# Shaping a minibinder against a Myroides CYTH domain protein

Our starting design is a 73-residue minibinder that lays two helices against a CYTH domain-containing protein from Myroides.

Target sequence: MVEKYLYQYVGLHLKGRKKNIIYGIIVDYNEEWVLIKRNVIEYMIDGYELINRSKIAQVFKDDHLKFKEDIFKAKYIDFTYTPFDLSEDFFTILKQINQKYGAFSLRLKHSNDWRIGRFLEKDGECVFAIEELSETGEWLDTIDELSVDEVYGIGFDCDYVQSLLLFANKKMGIR

Starting binder: MSEEQARKSYAHRFSLARRALEELKATDDPEEQALLRYALKQLVKPIGARIETGIGVSPEVLAQYEELKEVVQ

Co-folded model of the target and the binder:
């Protein structure tokens, strides 16, 4: 299902709420996750997201998405580049995201239920903790006991999160 | 990249090719067949670029790469 859309621009309808759709270019996948180069609005590519494969209800591509794909190709967007591949386990990937990008967003079950932070530690087999970054660019307390099964997506290298991280680092004098 | 990381990465990337080939064999839909052939063709470039780094490149990796290139011709 995902296999036929590798290196292609698609829509991903996520399970749960009716209008839970993400758009992007599938650049990698494994049995548990799909990595997309994210289309955040109109014809803008911004960052990546790891999508929990178990939370995908449908992958689709209609004529409108084919049109948008042609535009991304005309912009010379590289459909085959990936910042890392999904040959490692989830927690190793989170550590790589920490190292390369400093923070990420967590997409949870509800479309407006977002957290921003960085990986702190594994709390159990499928349970982990993050250090939270606020919407005003301040590091907050740890969010513990996050279940991997509750995570719909992990967004990274996007303008929003990187901007908040830049502010947080400058405020604390950390580079 | 360590030799171990490189070996895992090659195994992963060739597994994408194997999965695409299995799906290609399983479908009678010409549109799905075209999409899967495209995915296979596009896998050649990133694997080739990694081989150029020289890290983790074994005779087995080179053989798998040559097989992939023949499949997508």
């Amino acid at each position: 299902m995902v296999e036929k859309y590798l290196y292609q621009y698609v829509g991903l309808h996520l399970k749960g709420r009716k209008k839970n759709i993400i758009y992007g270019i599938i650049v990698d996948y494994n049995e548990e996750w799909v990595l997309i180069k994210r289309n955040v609005i109109e014809y803008m590519i911004d960052g990546y997201e790891l999508i929990n494969r178990s939370k995908i209800a449908q992958v689709f591509k209609d004529d409108h998405l084919k049109f948008k794909e042609d535009i991304f190709k005309a912009k010379y967007i590289d459909f085959t580049y990936t910042p890392f591949d999904l040959s490692e386990d989830f927690f190793t990937i989170l550590k790589q995201i920490n190292q390369k990008y400093g923070a990420f967003s967590l997409r949870l079950k509800h479309s407006n239920d977002w957290r921003i932070g960085r990986f702190l530690e594994k709390d159990g087999e499928c349970v982990f903790a993050i250090e939270e970054l606020s919407e005003t660019g301040e590091w907050l307390d740890t969010i513990d006991e996050l279940s991997v099964d509750e995570v719909y997506g992990i967004g990274f290298d996007c303008d929003y999160v990187q901007s908040l991280l830049l502010f947080a680092n400058k405020k604390m004098g950390i580079r | 990249m360590s030799e171990e990381q490189a070996r895992k990465s090659y195994a992963h990337r060739f597994s994408l090719a194997r999965r695409a080939l299995e799906e290609l064999k399983a479908t009678d839909d010409p549109e799905e067949q075209a999409l899967l052939r495209y995915a296979l063709k596009q896998l050649v470039k990133p694997i080739g670029a990694r081989i150029e780094t020289g890290i983790g490149v074994s005779p087995e990796v080179l053989a798998q790469y040559e097989e992939l290139k023949e499949v997508v011709q």

All structures and effects here are computed from models of the interface; none is measured.

On binder helix 1, H12 hydrogen-bonds to the target's D28 and Y29 backbone, while L16 rests against Y29. Binder K8 pairs with target E88, and binder S9, R13 and R50 converge on target D85. Helix 2 covers the target's K4 to Q8 stretch. Each step mutates the current lead, the best design so far.

## Step 1: E32->Y/R50->Q

Does E32->Y/R50->Q give the target a stronger predicted partner than the starting design?

Result: No, a far weaker one. On helix 2, binder E32 forms a salt bridge with target K4, and R50 with target D85. Neutral replacements cannot keep these pairings, and the variant has no reliable placement. Either loss could be responsible.

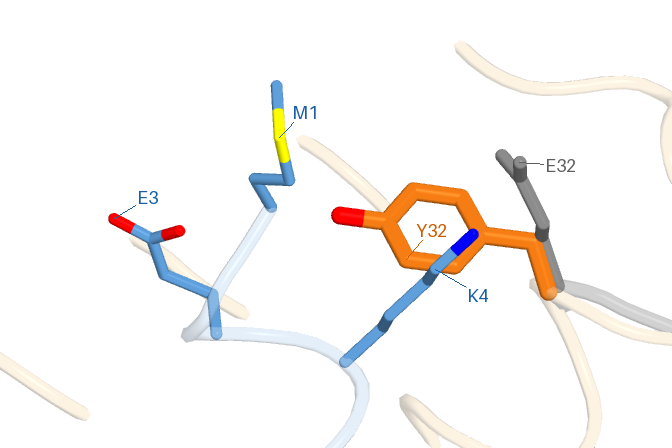
E32->Y laid onto the earlier pose near target M1, E3 and K4, with the old side chain gray, the new orange and target residues blue. The close-ups each come from a single predicted structure, whose polar contacts are dashed; the description keeps to bonds found in a majority of the models.

## Step 2: L16->H/Q42->N

Does predicted binding rise after L16->H/Q42->N?

Result: Yes, it rises. Binder L16 only leans on target Y29; histidine keeps that contact and adds hydrogen bonds to D28 and to Y29, including its backbone. A polar ring seems well suited here. On helix 2, N42 retains target Y7 and adds T80. Binder R19 also shifts toward target E3, leaving Y29, E31 and the like-charged R53. Both mutations carry forward.

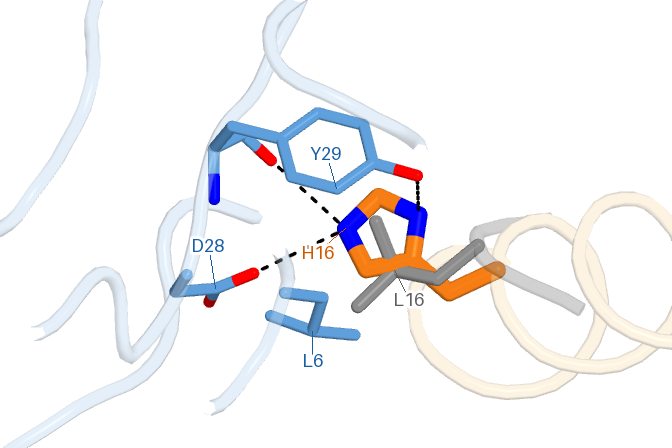
L16->H with target L6, D28 and Y29.

## Step 3: H12->Y/L35->W

Is H12->Y/L35->W predicted to be favourable or unfavourable for binding?

Result: Strongly unfavourable. Binder Y12 keeps histidine's hydrogen bond to target D28 and its fit against D85, L86 and S87, and adds a bond to the Y29 backbone. W35 lies against target Y7 and Q8, where leucine only grazes Q8. The contacts do not explain the drop, though the larger rings may be hard to accommodate.

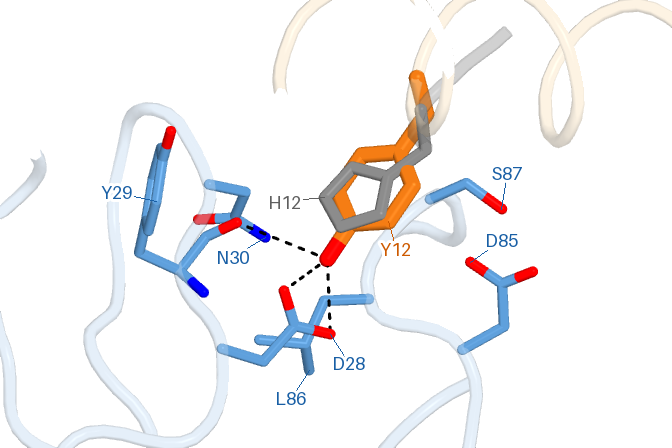
H12->Y with target D28, Y29, N30, D85, L86 and S87.

## Step 4: H16->Q/N42->Q

Is the H16->Q/N42->Q variant predicted to bind worse than the current lead?

Result: Yes, worse. Binder Q16 still bonds to target D28 and the Y29 backbone, but loses histidine's other hydrogen bond to Y29. Restoring glutamine at 42 gives up target T80. Binder R13 gains a salt bridge with target D28, apparently too little compensation, while binder E23 approaches the like-charged target E3.

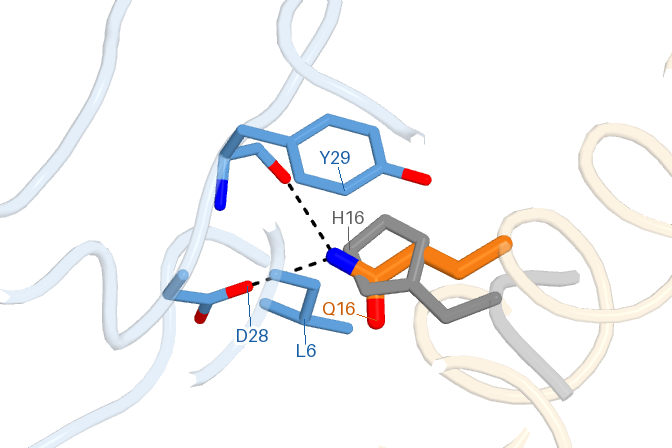
H16->Q with target L6, D28 and Y29.

## Step 5: K8->L/H16->N

Would the target be expected to find a stronger partner in K8->L/H16->N?

Result: No, a much weaker one. Leucine cannot maintain binder K8's salt bridge with target E88, and asparagine may be too short to reproduce H16's bonds to target D28 and Y29. Without a dependable model of the complex, both explanations remain inferences.

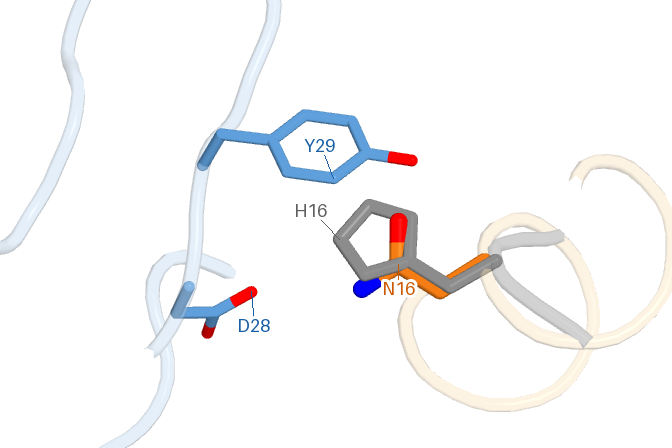
H16->N laid onto the earlier pose beside target D28 and Y29.

## Step 6: K8->A/R13->W/E31->T

Does modelled binding go up with K8->A/R13->W/E31->T?

Result: No, it falls sharply, and the binder's position becomes uncertain. In the current lead, binder R13 only brushes target Y7, and binder E31 target K66. Removing K8's pairing with target E88 is the clearest loss, although a bulky tryptophan at 13 could also interfere.

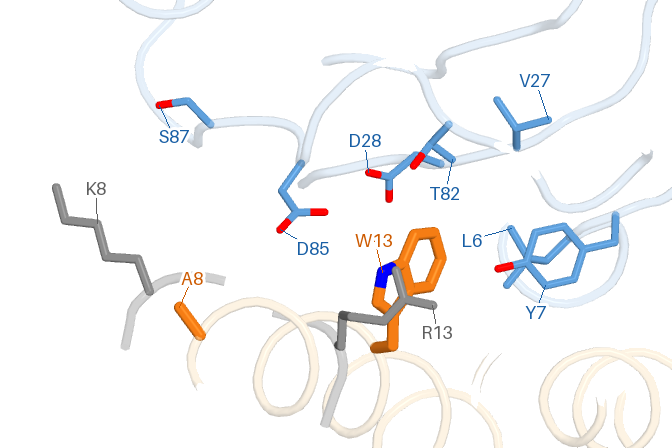
R13->W and K8->A with target L6, Y7, V27, D28, T82, D85 and S87.

## Step 7: K8->R

Do the predictions make K8->R favourable or unfavourable?

Result: Neither; it looks neutral. Arginine forms the same salt bridge with target E88 that lysine does, suggesting that either positive side chain serves at this helix 1 position. The current lead keeps K8.

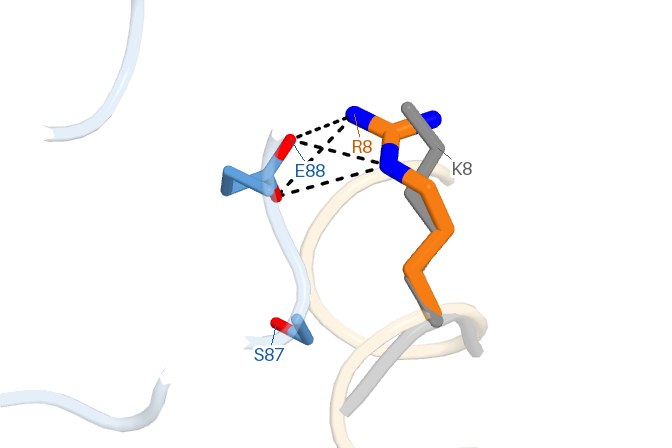
K8->R with target S87 and E88.

## Step 8: R19->H/L35->R/L36->A

Is R19->H/L35->R/L36->A worse than the current lead in computed binding?

Result: No, it is better. Binder H19 retains arginine's contact with target E3. On helix 2, R35 settles against target Q8, which leucine scarcely reaches, perhaps helped by its longer, polar-tipped chain. Neither residue at 36 holds a consistent target contact. Binder E23 now meets target K4. All three mutations carry forward, with their individual contributions unresolved.

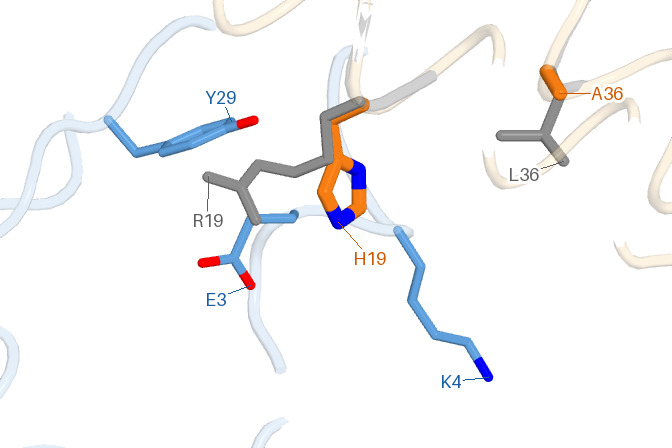
R19->H and L36->A with target E3, K4 and Y29.

## Step 9: R13->L

Does R13->L make a stronger partner for the target in the model?

Result: Yes, a stronger one. Binder R13 by now only skims target Y7 and D85, and leucine only skims D85, so the gain seems indirect. Binder H16 adds target L6, Y38 bonds to the target's Y7 backbone, and K45 pairs with target D78, although L43 leaves target L6. Leucine may let the helices seat differently. It joins the current lead.

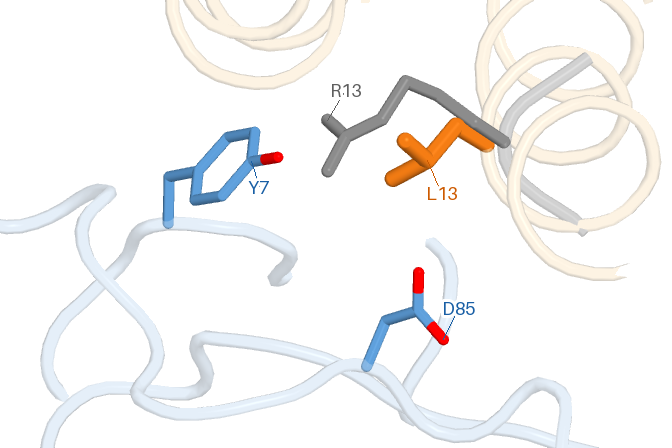
R13->L with target Y7 and D85.

## Step 10: K8->T/L13->N/H16->I

Is binding expected to rise after K8->T/L13->N/H16->I?

Result: No, it falls. Binder T8 touches target S87 but gives up the E88 salt bridge. I16 still rests on target Y29, but loses L6, and its hydrocarbon side chain cannot hydrogen-bond to D28 or Y29. Binder K45 also loses target D78. These losses probably outweigh N13's new hydrogen bond to target D85.

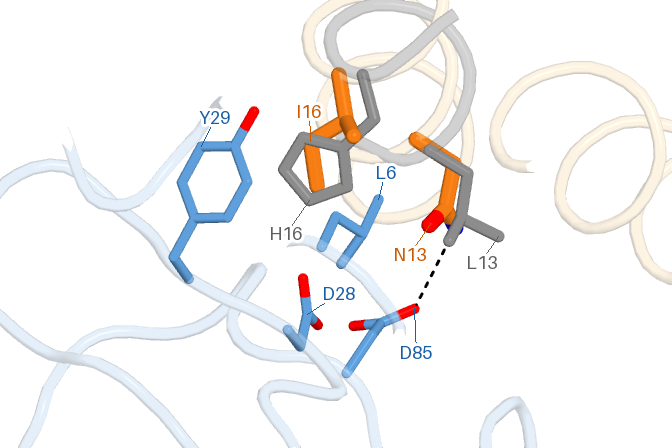
H16->I and L13->N with target L6, D28, Y29 and D85.

## Step 11: S9->A/H19->F/P46->V

Is S9->A/H19->F/P46->V favourable or unfavourable for modelled binding?

Result: Favourable. Binder A9 trades serine's hydrogen bond to target D85 for simple packing. F19 spans target E3 and K4, where histidine meets only E3; its nonpolar ring may suit their aliphatic stems. V46 sits against target T80, whereas proline just grazes Y7, and removing proline may steady helix 2.

Elsewhere, binder E23 pairs with target K4, L43 regains target L6, and H12 bonds to the target's Y29 backbone while leaving D85. Binder K45's bridge to target D78 disappears. The three mutations carry forward together.

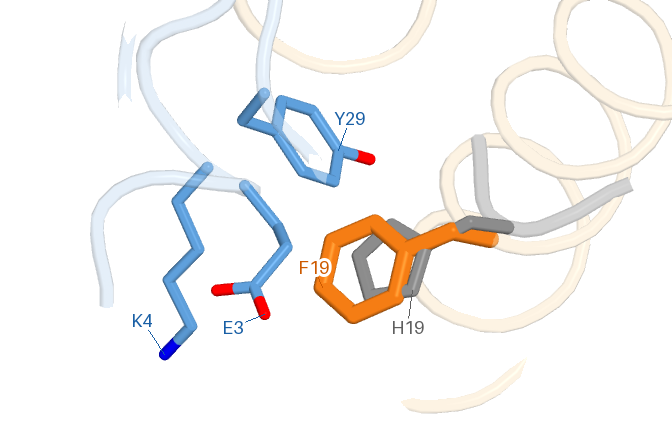
H19->F with target E3, K4 and Y29.

## Step 12: Y38->Q/A39->F/R50->N

Does Y38->Q/A39->F/R50->N bind worse than the current lead in the predictions?

Result: Yes, far worse. Binder Y38 covers target Y7 and Q8 and bonds to the Y7 backbone, while R50 pairs with target D85. Neither replacement keeps a lasting contact. Binder A9 also loses target D85, and R35 loses target Y5 and Q8. F39 engages target L6 more fully than alanine, but that seems small compensation.

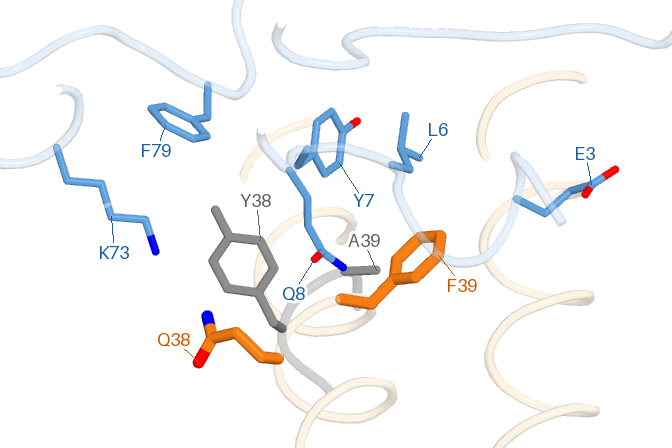
Y38->Q and A39->F with target E3, L6, Y7, Q8, K73 and F79.

## Step 13: H12->A/E23->K/L43->F

Does H12->A/E23->K/L43->F offer the target a stronger computed partner?

Result: No, a far weaker one, in a different pose. Alanine removes the binder ring that bonds to target D28 and Y29 and nestles against N30, L86 and S87. Lysine at 23 puts a positive charge where glutamate pairs with target K4. Binder F43 ends up at target Y76 and D78, away from leucine's partners L6 and Y7. Any of these changes could unseat the binder.

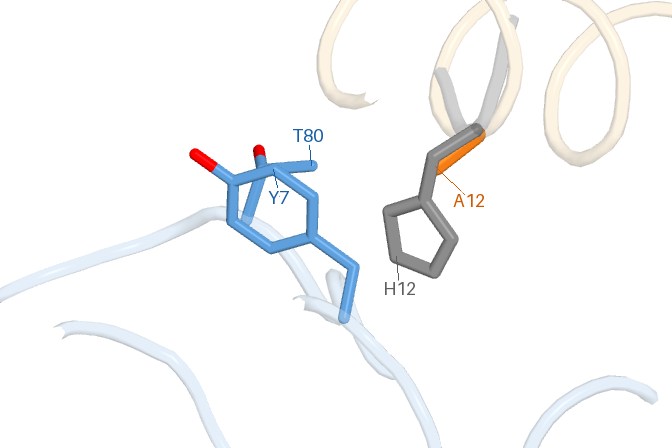
H12->A, with the old binder laid onto the new pose, near target Y7 and T80.

## Step 14: E31->D/N42->P/R50->W

Does E31->D/N42->P/R50->W raise predicted binding?

Result: No, it drops steeply, and no trustworthy pose emerges. Binder E31 now pairs with target K66, which the shorter aspartate may not reach. Proline could distort helix 2 where N42 meets target Y7 and T80, and tryptophan cannot preserve R50's salt bridge with target D85.

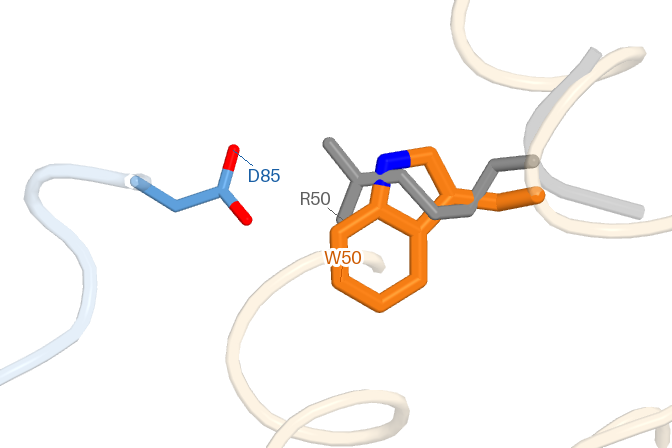
R50->W laid onto the earlier pose beside target D85.

## Step 15: Q5->E

Is Q5->E expected to help or hurt binding?

Result: Neither; it looks neutral. Binder Q5, on helix 1, only brushes target E88 and Q96. Glutamate brings a like charge near E88, and binder E23 loses its salt bridge with target K4, yet no clear penalty appears. The current lead keeps Q5.

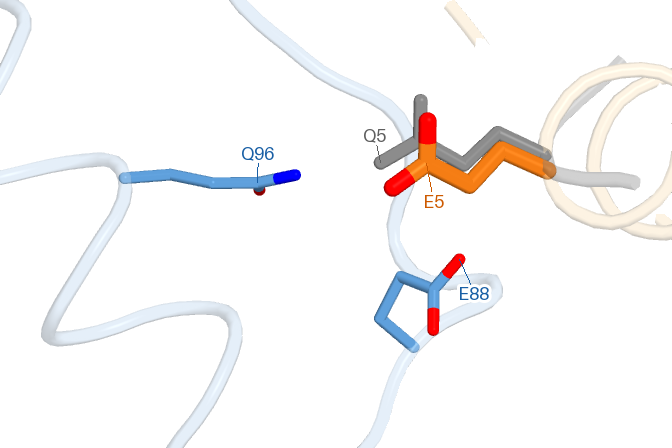
Q5->E with target E88 and Q96.

## The resulting design

The best design comes from step 11 and carries S9->A/R13->L/L16->H/R19->F/L35->R/L36->A/Q42->N/P46->V. Its predicted binding is far better than the start's, and its interface is modelled with confidence.

Final binder: MSEEQARKAYAHLFSHARFALEELKATDDPEEQARARYALKNLVKVIGARIETGIGVSPEVLAQYEELKEVVQ

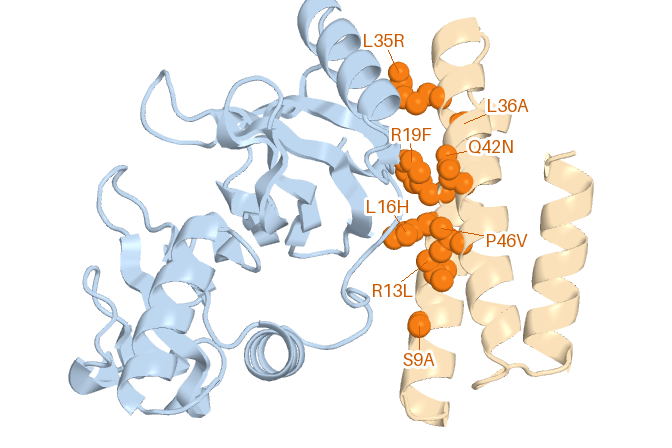
The whole final complex, with the target pale blue, the binder pale orange and side chains that differ from the start as orange spheres.

## What this target wants

On binder helix 1, the predictions favor histidines at 12 and 16, combining ring packing with hydrogen bonds around target D28 and Y29. They favor lysine or arginine at 8 for target E88, leucine over arginine at 13, and phenylalanine at 19 against target E3 and K4.

On helix 2, they favor R35, Y38 and L43 along the target's K4 to Q8 stretch, compact N42 and V46 against target T80, and a positive R50 facing target D85. Binder E23 and E31 complement target K4 and K66.

The predictions argue against replacing either histidine, neutralising binder positions 8 or 50, removing the ring at 38, or putting proline at 42. Those warnings come from combined mutations, so each position's share is uncertain.